# A nanobody against a T9SS type A sorting domain-containing protein

The starting design is a nanobody (VHH) that lies across the strands and adjoining loops of its target, a T9SS type A sorting domain-containing protein from Flavobacterium. All structures and binding changes here come from a computational model judging predicted interfaces, and none is measured.

Target sequence: IATKLDGTLITTCPLTLSPTVEEEYIKIAPNPVRSNGDFQLITNVNSSRLQNARIELYTITGNMLININTSQNTVDLKAPMVEGIYVVKMTLTNGKYFTKNLLVKN

Starting design: QVQLQESGGGLVQAGGSLRLSCAGSGRSFSNSIMAWFRQAPGKEREFVSSITEDGEGTVYRDSVKGRFTIARDNAANAVYLQMNSLKPEDTAVYYCAARDLHTLRAYWGQGTQVTVSS

A model of the two together, with the target as the first chain:
């Protein structure tokens, strides 16, 4: 019988399917960002899986400019001074990682 | 594994135009940020322009803004640099570079010479 009369038929037919598990992501805002501007890295990863996640920022040639750890879903960061396109990488402790480009332009 | 080959360089008079092409091999081209760099004799290699993997974002060094246009064609595995209003100071070997967002590897072409005579 349905729990608490909420009417949910979670054991019902495939058409109601189990809750959709949102694909984990990162996003960057604003993007583009001005030189030395503030931007945020935002993720929907569950906070329990973010304990000591690593955030890295690379130039297109592979030089690492940022290397920090976080346990937060929103992280405040500062853009490089030099205009260009950069790669933002977030790595979870289990090794799963995400990348996005960051455009720095005035 | 992935190779980039530039073409389209040559000798051109000041005020003229050239179009550089960079052909990529491999399936990872559409997942890569692409860039052009250049190196004049005795100088360090310098950034010229870059374009996002989907072509939606572009960045230019200040000295080429308004004169150079970067574009990409992912179906053709190619990136282009249209160079207009060329100046003698644009003389350099131009290099195509890629950074694959999935593997994080960087790749470089062998370069193409651009010479702008006064």
């Amino acid at each position: 019988i349905a729990t608490k009369l909420d009417g949910t038929l979670i054991t019902t037919c495939p058409l109601t399917l189990s809750p959709t598990v949102e694909e984990e992501y990162i996003k960057i805002a604003p993007n583009p960002v001005r030189s030395n501007g503030d931007f945020q890295l935002i993720t929907n990863v569950n906070s329990s899986r973010l304990q000591n996640a690593r955030i890295e920022l690379y130039t297109i040639t592979g030089n690492m400019l940022i290397n920090i750890n976080t346990s937060q879903n929103t992280v405040d960061l500062k853009a490089p001074m030099v205009e260009g396109i950069y790669v933002v990488k977030m790595t979870l402790t289990n090794g799963k990682y995400f990348t996005k480009n960051l455009l720095v332009k005035n | 594994q992935v190779q980039l080959q530039e073409s389209g360089g040559g000798l051109v008079q000041a005020g003229g135009s050239l179009r550089l092409s960079c052909a990529g091999s491999g399936r990872s081209f559409s997942n890569s940020i692409m860039a052009w760099f250049r190196q004049a004799p005795g100088k360090e290699r310098e950034f010229v322009s870059s374009i996002t993997e989907d072509g939606e974002g572009t960045v230019y060094r200040d000295s080429v803004k308004g004169r150079f246009t970067i574009a990409r064609d992912n179906a053709a595995n190619a990136v282009y640099l249209q160079m207009n209003s060329l100046k003698p100071e644009d003389t350099a070997v131009y290099y195509c570079a890629a950074r694959d967002l999935h593997t994080l590897r960087a790749y470089w072409g062998q370069g193409t010479q651009v010479t702008v005579s006064s």

Residues are numbered sequentially along each chain, without an antibody numbering scheme. Binder I33 in CDR1 rests against target I60, I85 and N101, while framework F37 and W108 cover the target loop at I60 and T61. CDR2 runs along target E83 to I85 and the strand from N101 to K105. CDR3 reaches target I60, V87, K89, Y97 and T99. Target E83 forms a salt bridge with binder K65 but also lies near the like charge of binder D62.

## CDR2 and the target surface around I85

Trial 1 makes S50D in CDR2, and predicted affinity improves over the starting design. The serine touches only target I85. The aspartate lies against both G84 and I85 and hydrogen bonds to the I85 backbone, which may explain its advantage over serine. Binder I33, V59 and R99 lose contact with target N101, I85 and V87, respectively. S50D is carried forward.

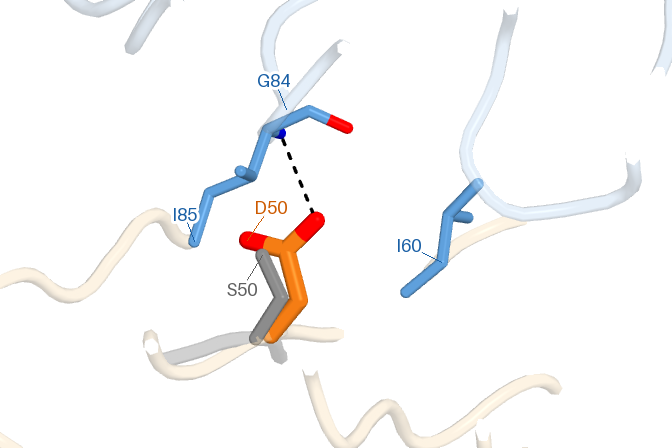
S50D, with the old side chain in gray, the new one in orange, and target I60, G84 and I85 in blue. Here and below, any dashes link polar atoms that lie close in one sampled model; the discussion ignores those that don't recur across predictions.

With D50S+H102E in place in trial 2, modelled binding is weaker than for the best design so far. Returning to serine gives up the target G84 contact and the hydrogen bond to I85. In CDR3, E102 makes a backbone hydrogen bond to target Y97, which the histidine only grazes. The reversion is the likely cost, given trial 1, and neither mutation is kept.

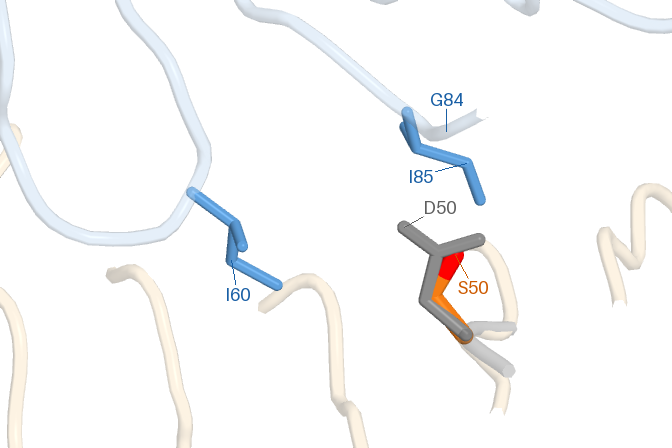
D50S beside target I60, G84 and I85.

Trial 3, variant G57A in CDR2, has a computed affinity similar to that of the best design so far. Glycine hardly reaches target I85 and L103. The added methyl group meets L103, but binder V59 loses its own contact there, so one contact may simply replace another. G57 stays.

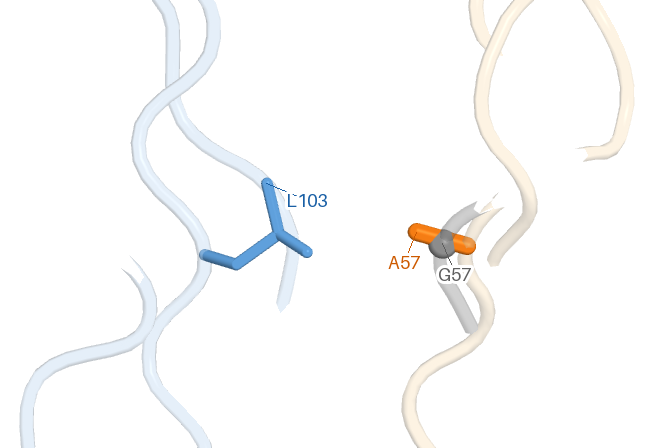
G57A beside target L103.

## CDR3 across the target strands

Trial 4 makes L104M, and predicted affinity improves over the best design so far. Leucine lies against target K89, whereas methionine settles against Y58 and V87. An aromatic ring and a valine plausibly suit a flexible nonpolar side chain better than a lysine does. L104M is carried forward.

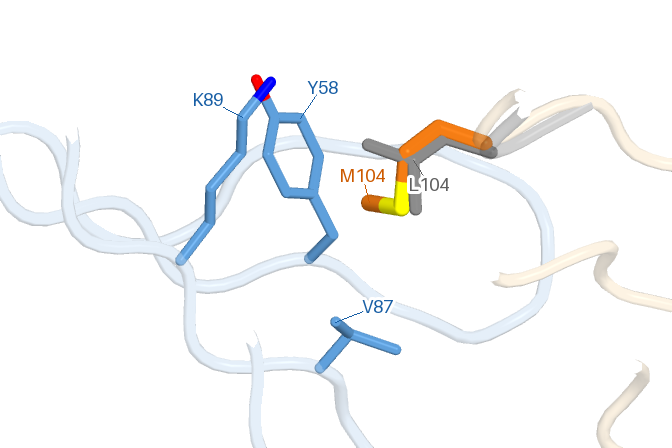
L104M with target Y58, V87 and K89.

## The CDRs around target I60, I85 and N101

With I33L+V59N in place in trial 5, binding is predicted to be far weaker than for the best design so far. Beforehand, binder I33 spans target I60, I85 and N101, and V59 in CDR2 touches target E83, G84, L103 and K105. The variant cannot be placed reliably, so it has no contacts to compare. Altered branching at 33 or a polar amide at 59 could disturb the fit, and both are dropped.

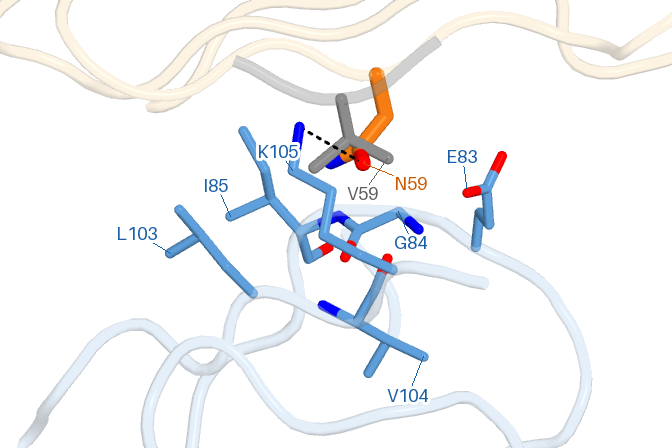
V59N with target E83 to I85 and L103 to K105.

Trial 6, variant A35Y+R99N, has a far lower computed affinity than the best design so far. Binder A35 in CDR1 just brushes target I60, and R99 in CDR3 leans on the same residue. The model finds no dependable arrangement for the mutated complex. Tyrosine may crowd the site, or the short, polar asparagine may cover I60 poorly, but the trial cannot separate the two. Neither is kept.

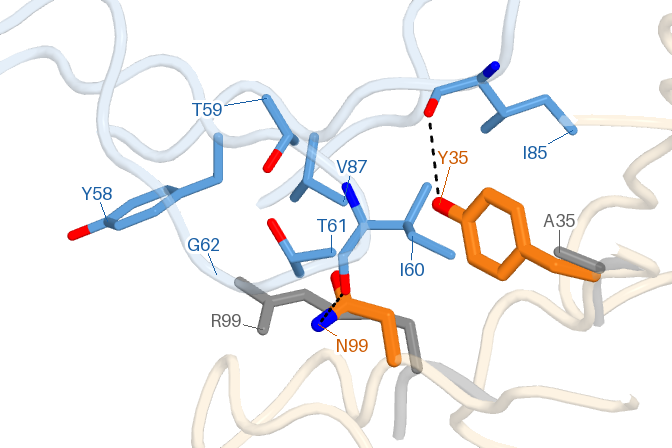
A35Y+R99N with target Y58 to G62, I85 and V87.

Trial 7 makes D50G+L101I, and predicted affinity holds at the level of the best design so far. Glycine loses the hydrogen bond and most contact with target I85. In CDR3, isoleucine leaves target V87 and only skims T99 and N101. New contacts from binder F47 to target E83 and from binder V59 to target I85 may compensate, so the aspartate's hydrogen bond appears dispensable here. The pair is not adopted.

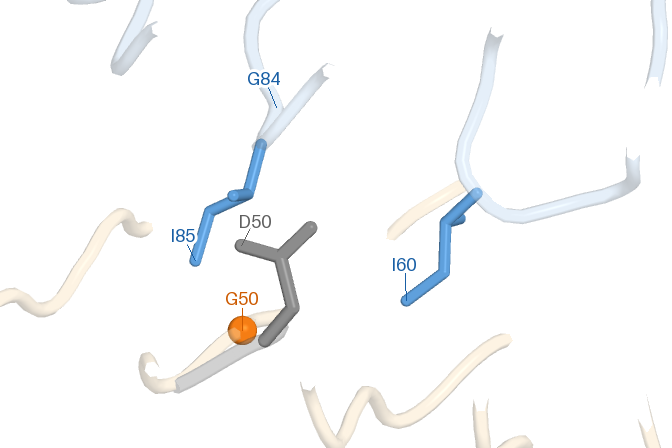
D50G beside target I60, G84 and I85.

With E53Y in CDR2 in trial 8, modelled binding is far weaker than for the best design so far. Glutamate hydrogen bonds to target N101, while tyrosine scarcely meets it. A carboxylate is a good partner for an asparagine amide, and the ring seems to offer nothing in its place. E53 stays.

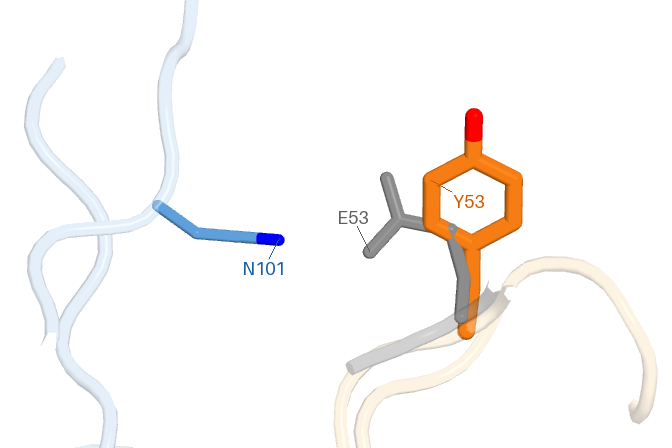
E53Y beside target N101.

Trial 9, variant T52D in CDR2, is similar in predicted affinity to the best design so far. Threonine rests on target I85, and aspartate makes only glancing contact with I85 and N101. The threonine's packing therefore seems to contribute little. T52 stays.

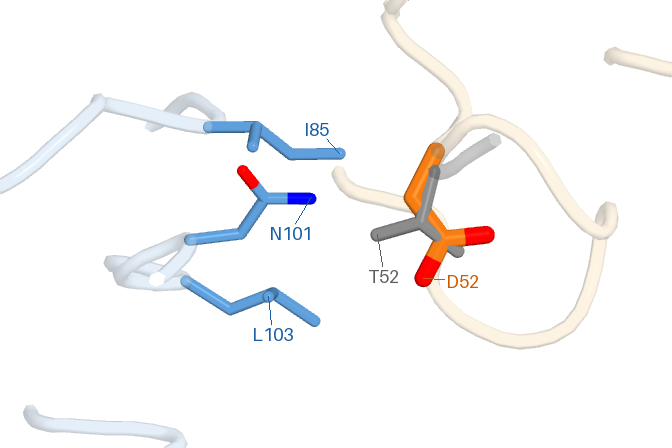
T52D with target I85, N101 and L103.

## CDR3 and the target loop at I60

Trial 10 makes H102E+A106T in CDR3, and computed affinity improves over the best design so far. Position 102 goes from a faint touch on target Y97 to no lasting contact. Where alanine barely reaches target I60 and T61, threonine hydrogen bonds to the I60 backbone and sits against T61. Binder M104 loses contact with target V87. The threonine's hydroxyl and methyl groups offer a plausible explanation, although it is not tested alone. Both mutations are carried forward.

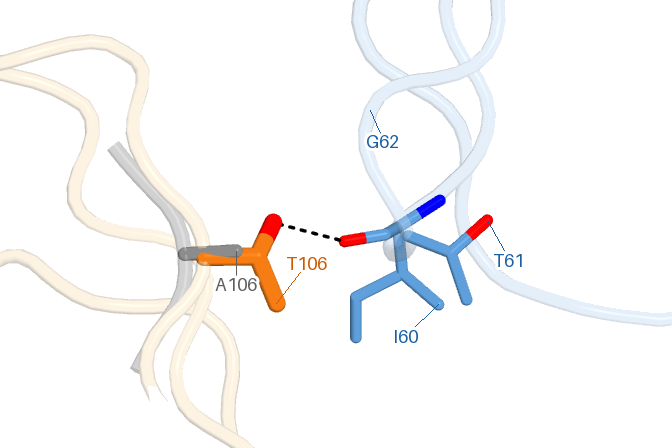
A106T with target I60, T61 and G62.

With D50Y+R99W in place in trial 11, binding is expected to be far weaker than for the best design so far. Large rings replace both the aspartate bonded to the target I85 backbone and the arginine lying on target I60. No trustworthy pose emerges, so crowding at either site is only a guess. Both are dropped.

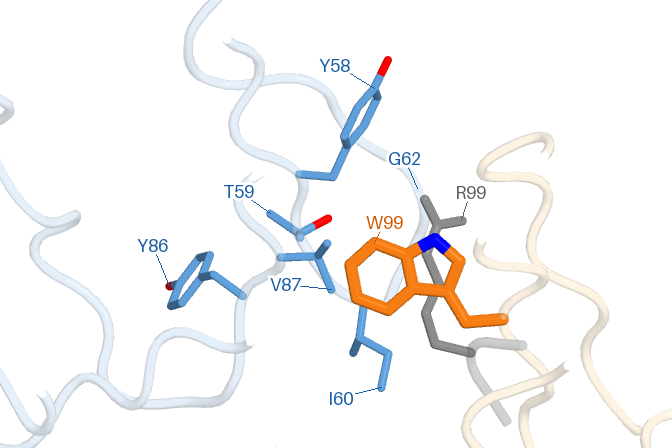
R99W with target Y58, T59, I60, G62, Y86 and V87.

## Along the target strand from T99 to K105

Trial 12, variant V59H in CDR2, has a far lower predicted affinity than the best design so far. Valine fits against target E83, G84 and K105, while histidine contacts I85 instead. Binder F47 and D50 lose target G84, and binder T58 loses its backbone hydrogen bond to K105. Meanwhile, binder R99 gains target Y58, and M104 gains target V87 and K89. Such widespread changes suggest that the larger ring shifts the whole nanobody. V59 stays.

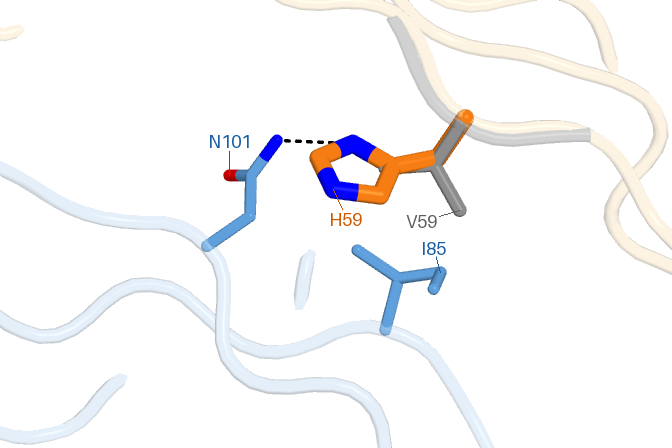
V59H with target I85 and N101, the old binder laid onto the new pose.

Trial 13 makes L101I alone, and modelled affinity stays level with the best design so far. Leucine presses on target V87, whereas isoleucine only brushes V87 and T99. This part of CDR3 seems to tolerate looser nonpolar packing. The mutation is not adopted in this trial.

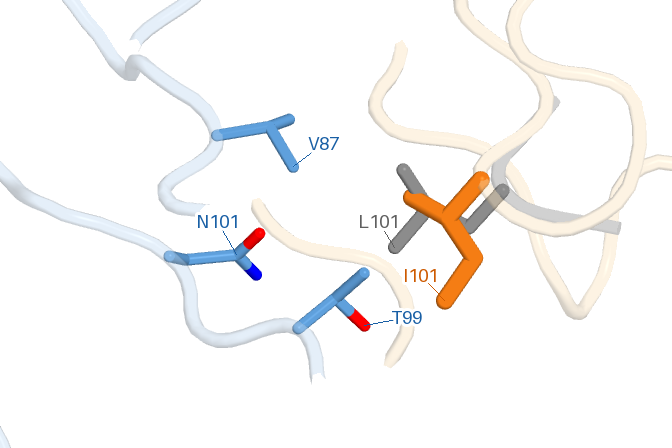
L101I with target V87, T99 and N101.

With T58A in CDR2 in trial 14, predicted binding is about the same as for the best design so far. The backbone hydrogen bond to target K105 survives, presumably because it does not need the threonine side chain. Binder D50 also picks up a contact with target I60. T58 stays.

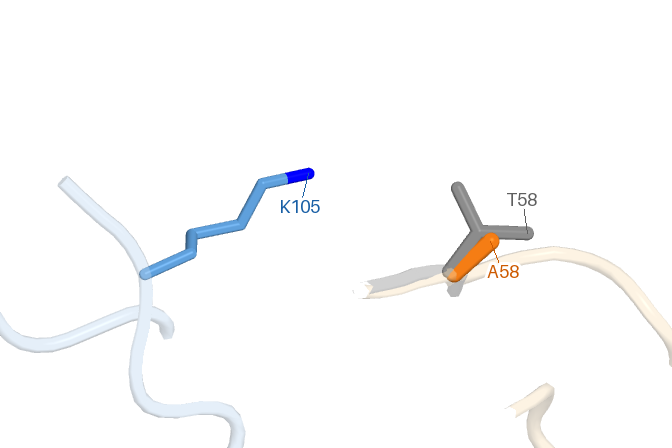
T58A beside target K105.

## The nonpolar patch at target I60 and V87

Trial 15, variant R99L+L101I in CDR3, has a higher computed affinity than the best design so far. L99 covers target I60 as the arginine does, and position 101 keeps target V87 while adding T99. Elsewhere, binder T52 meets target N101, M104 regains target V87, and T106 adds a hydrogen bond to the target T61 backbone.

Because L101I alone is neutral on this same design, the gain points to R99L, by itself or together with I101. Leucine probably suits this patch because it packs without bringing a charge against nonpolar residues. Both mutations are carried forward.

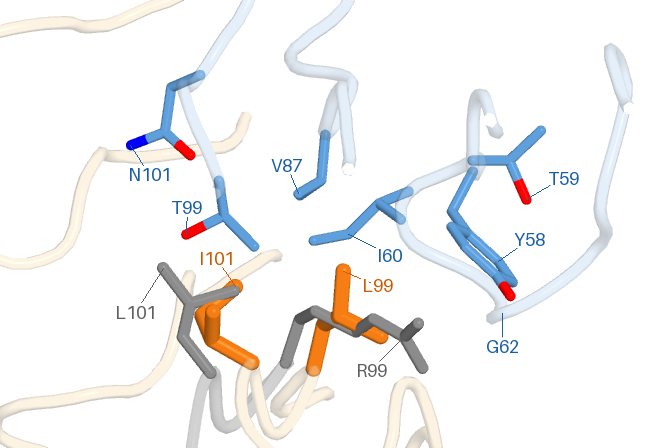
R99L+L101I with target Y58, I60, V87, T99 and N101.

Trial 16 makes I33W in CDR1, and predicted affinity falls far below that of the best design so far. Tryptophan keeps target I60 and I85 and adds Y86 and V87, but loses N101. The contacts alone do not explain so large a drop, though the bulky ring may strain a closely fitted site. I33 stays.

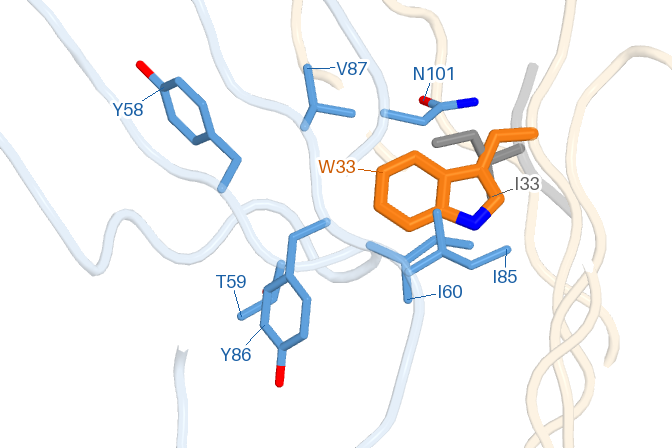
I33W with target I60, I85, Y86, V87 and N101.

## The whole interface

The best design overall comes from trial 15 and carries S50D+R99L+L101I+H102E+L104M+A106T. It is predicted to bind far better than the starting design, and its interface is modelled with confidence.

Final design: QVQLQESGGGLVQAGGSLRLSCAGSGRSFSNSIMAWFRQAPGKEREFVSDITEDGEGTVYRDSVKGRFTIARDNAANAVYLQMNSLKPEDTAVYYCAALDIETMRTYWGQGTQVTVSS

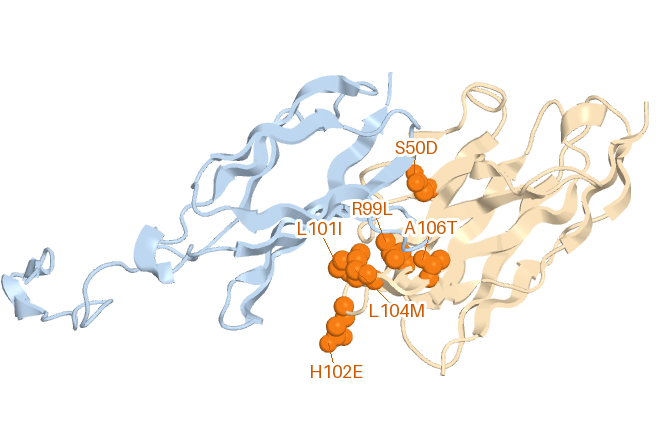
The final complex, with the target in pale blue, the binder in pale orange, and side chains that differ from the start as orange spheres.

The predictions favor medium-sized nonpolar side chains over target Y58, I60, I85 and V87, supplied by binder I33, L99, M104 and isoleucine or leucine at 101. Binder A35, F37 and W108 complete the cover on target I60 and T61, while compact V59 fits between target E83, G84, L103 and K105.

Around this packing, they favor polar groups with a hydrogen-bonding partner: binder E53 for target N101, T106 for the target backbone from I60 to G62, and aspartate over serine at 50 for the target I85 backbone. Glycine at 50 is tolerated alongside L101I. Binder positions 52, 57 and 58 accept the small substitutions tried, and E102 makes no steady contact.

The main thing to avoid is added bulk at closely fitted sites. Every variant that puts an aromatic ring at binder position 33, 35, 50, 53, 59 or 99 is predicted to bind far more weakly, although only those at 33, 53 and 59 are tested alone.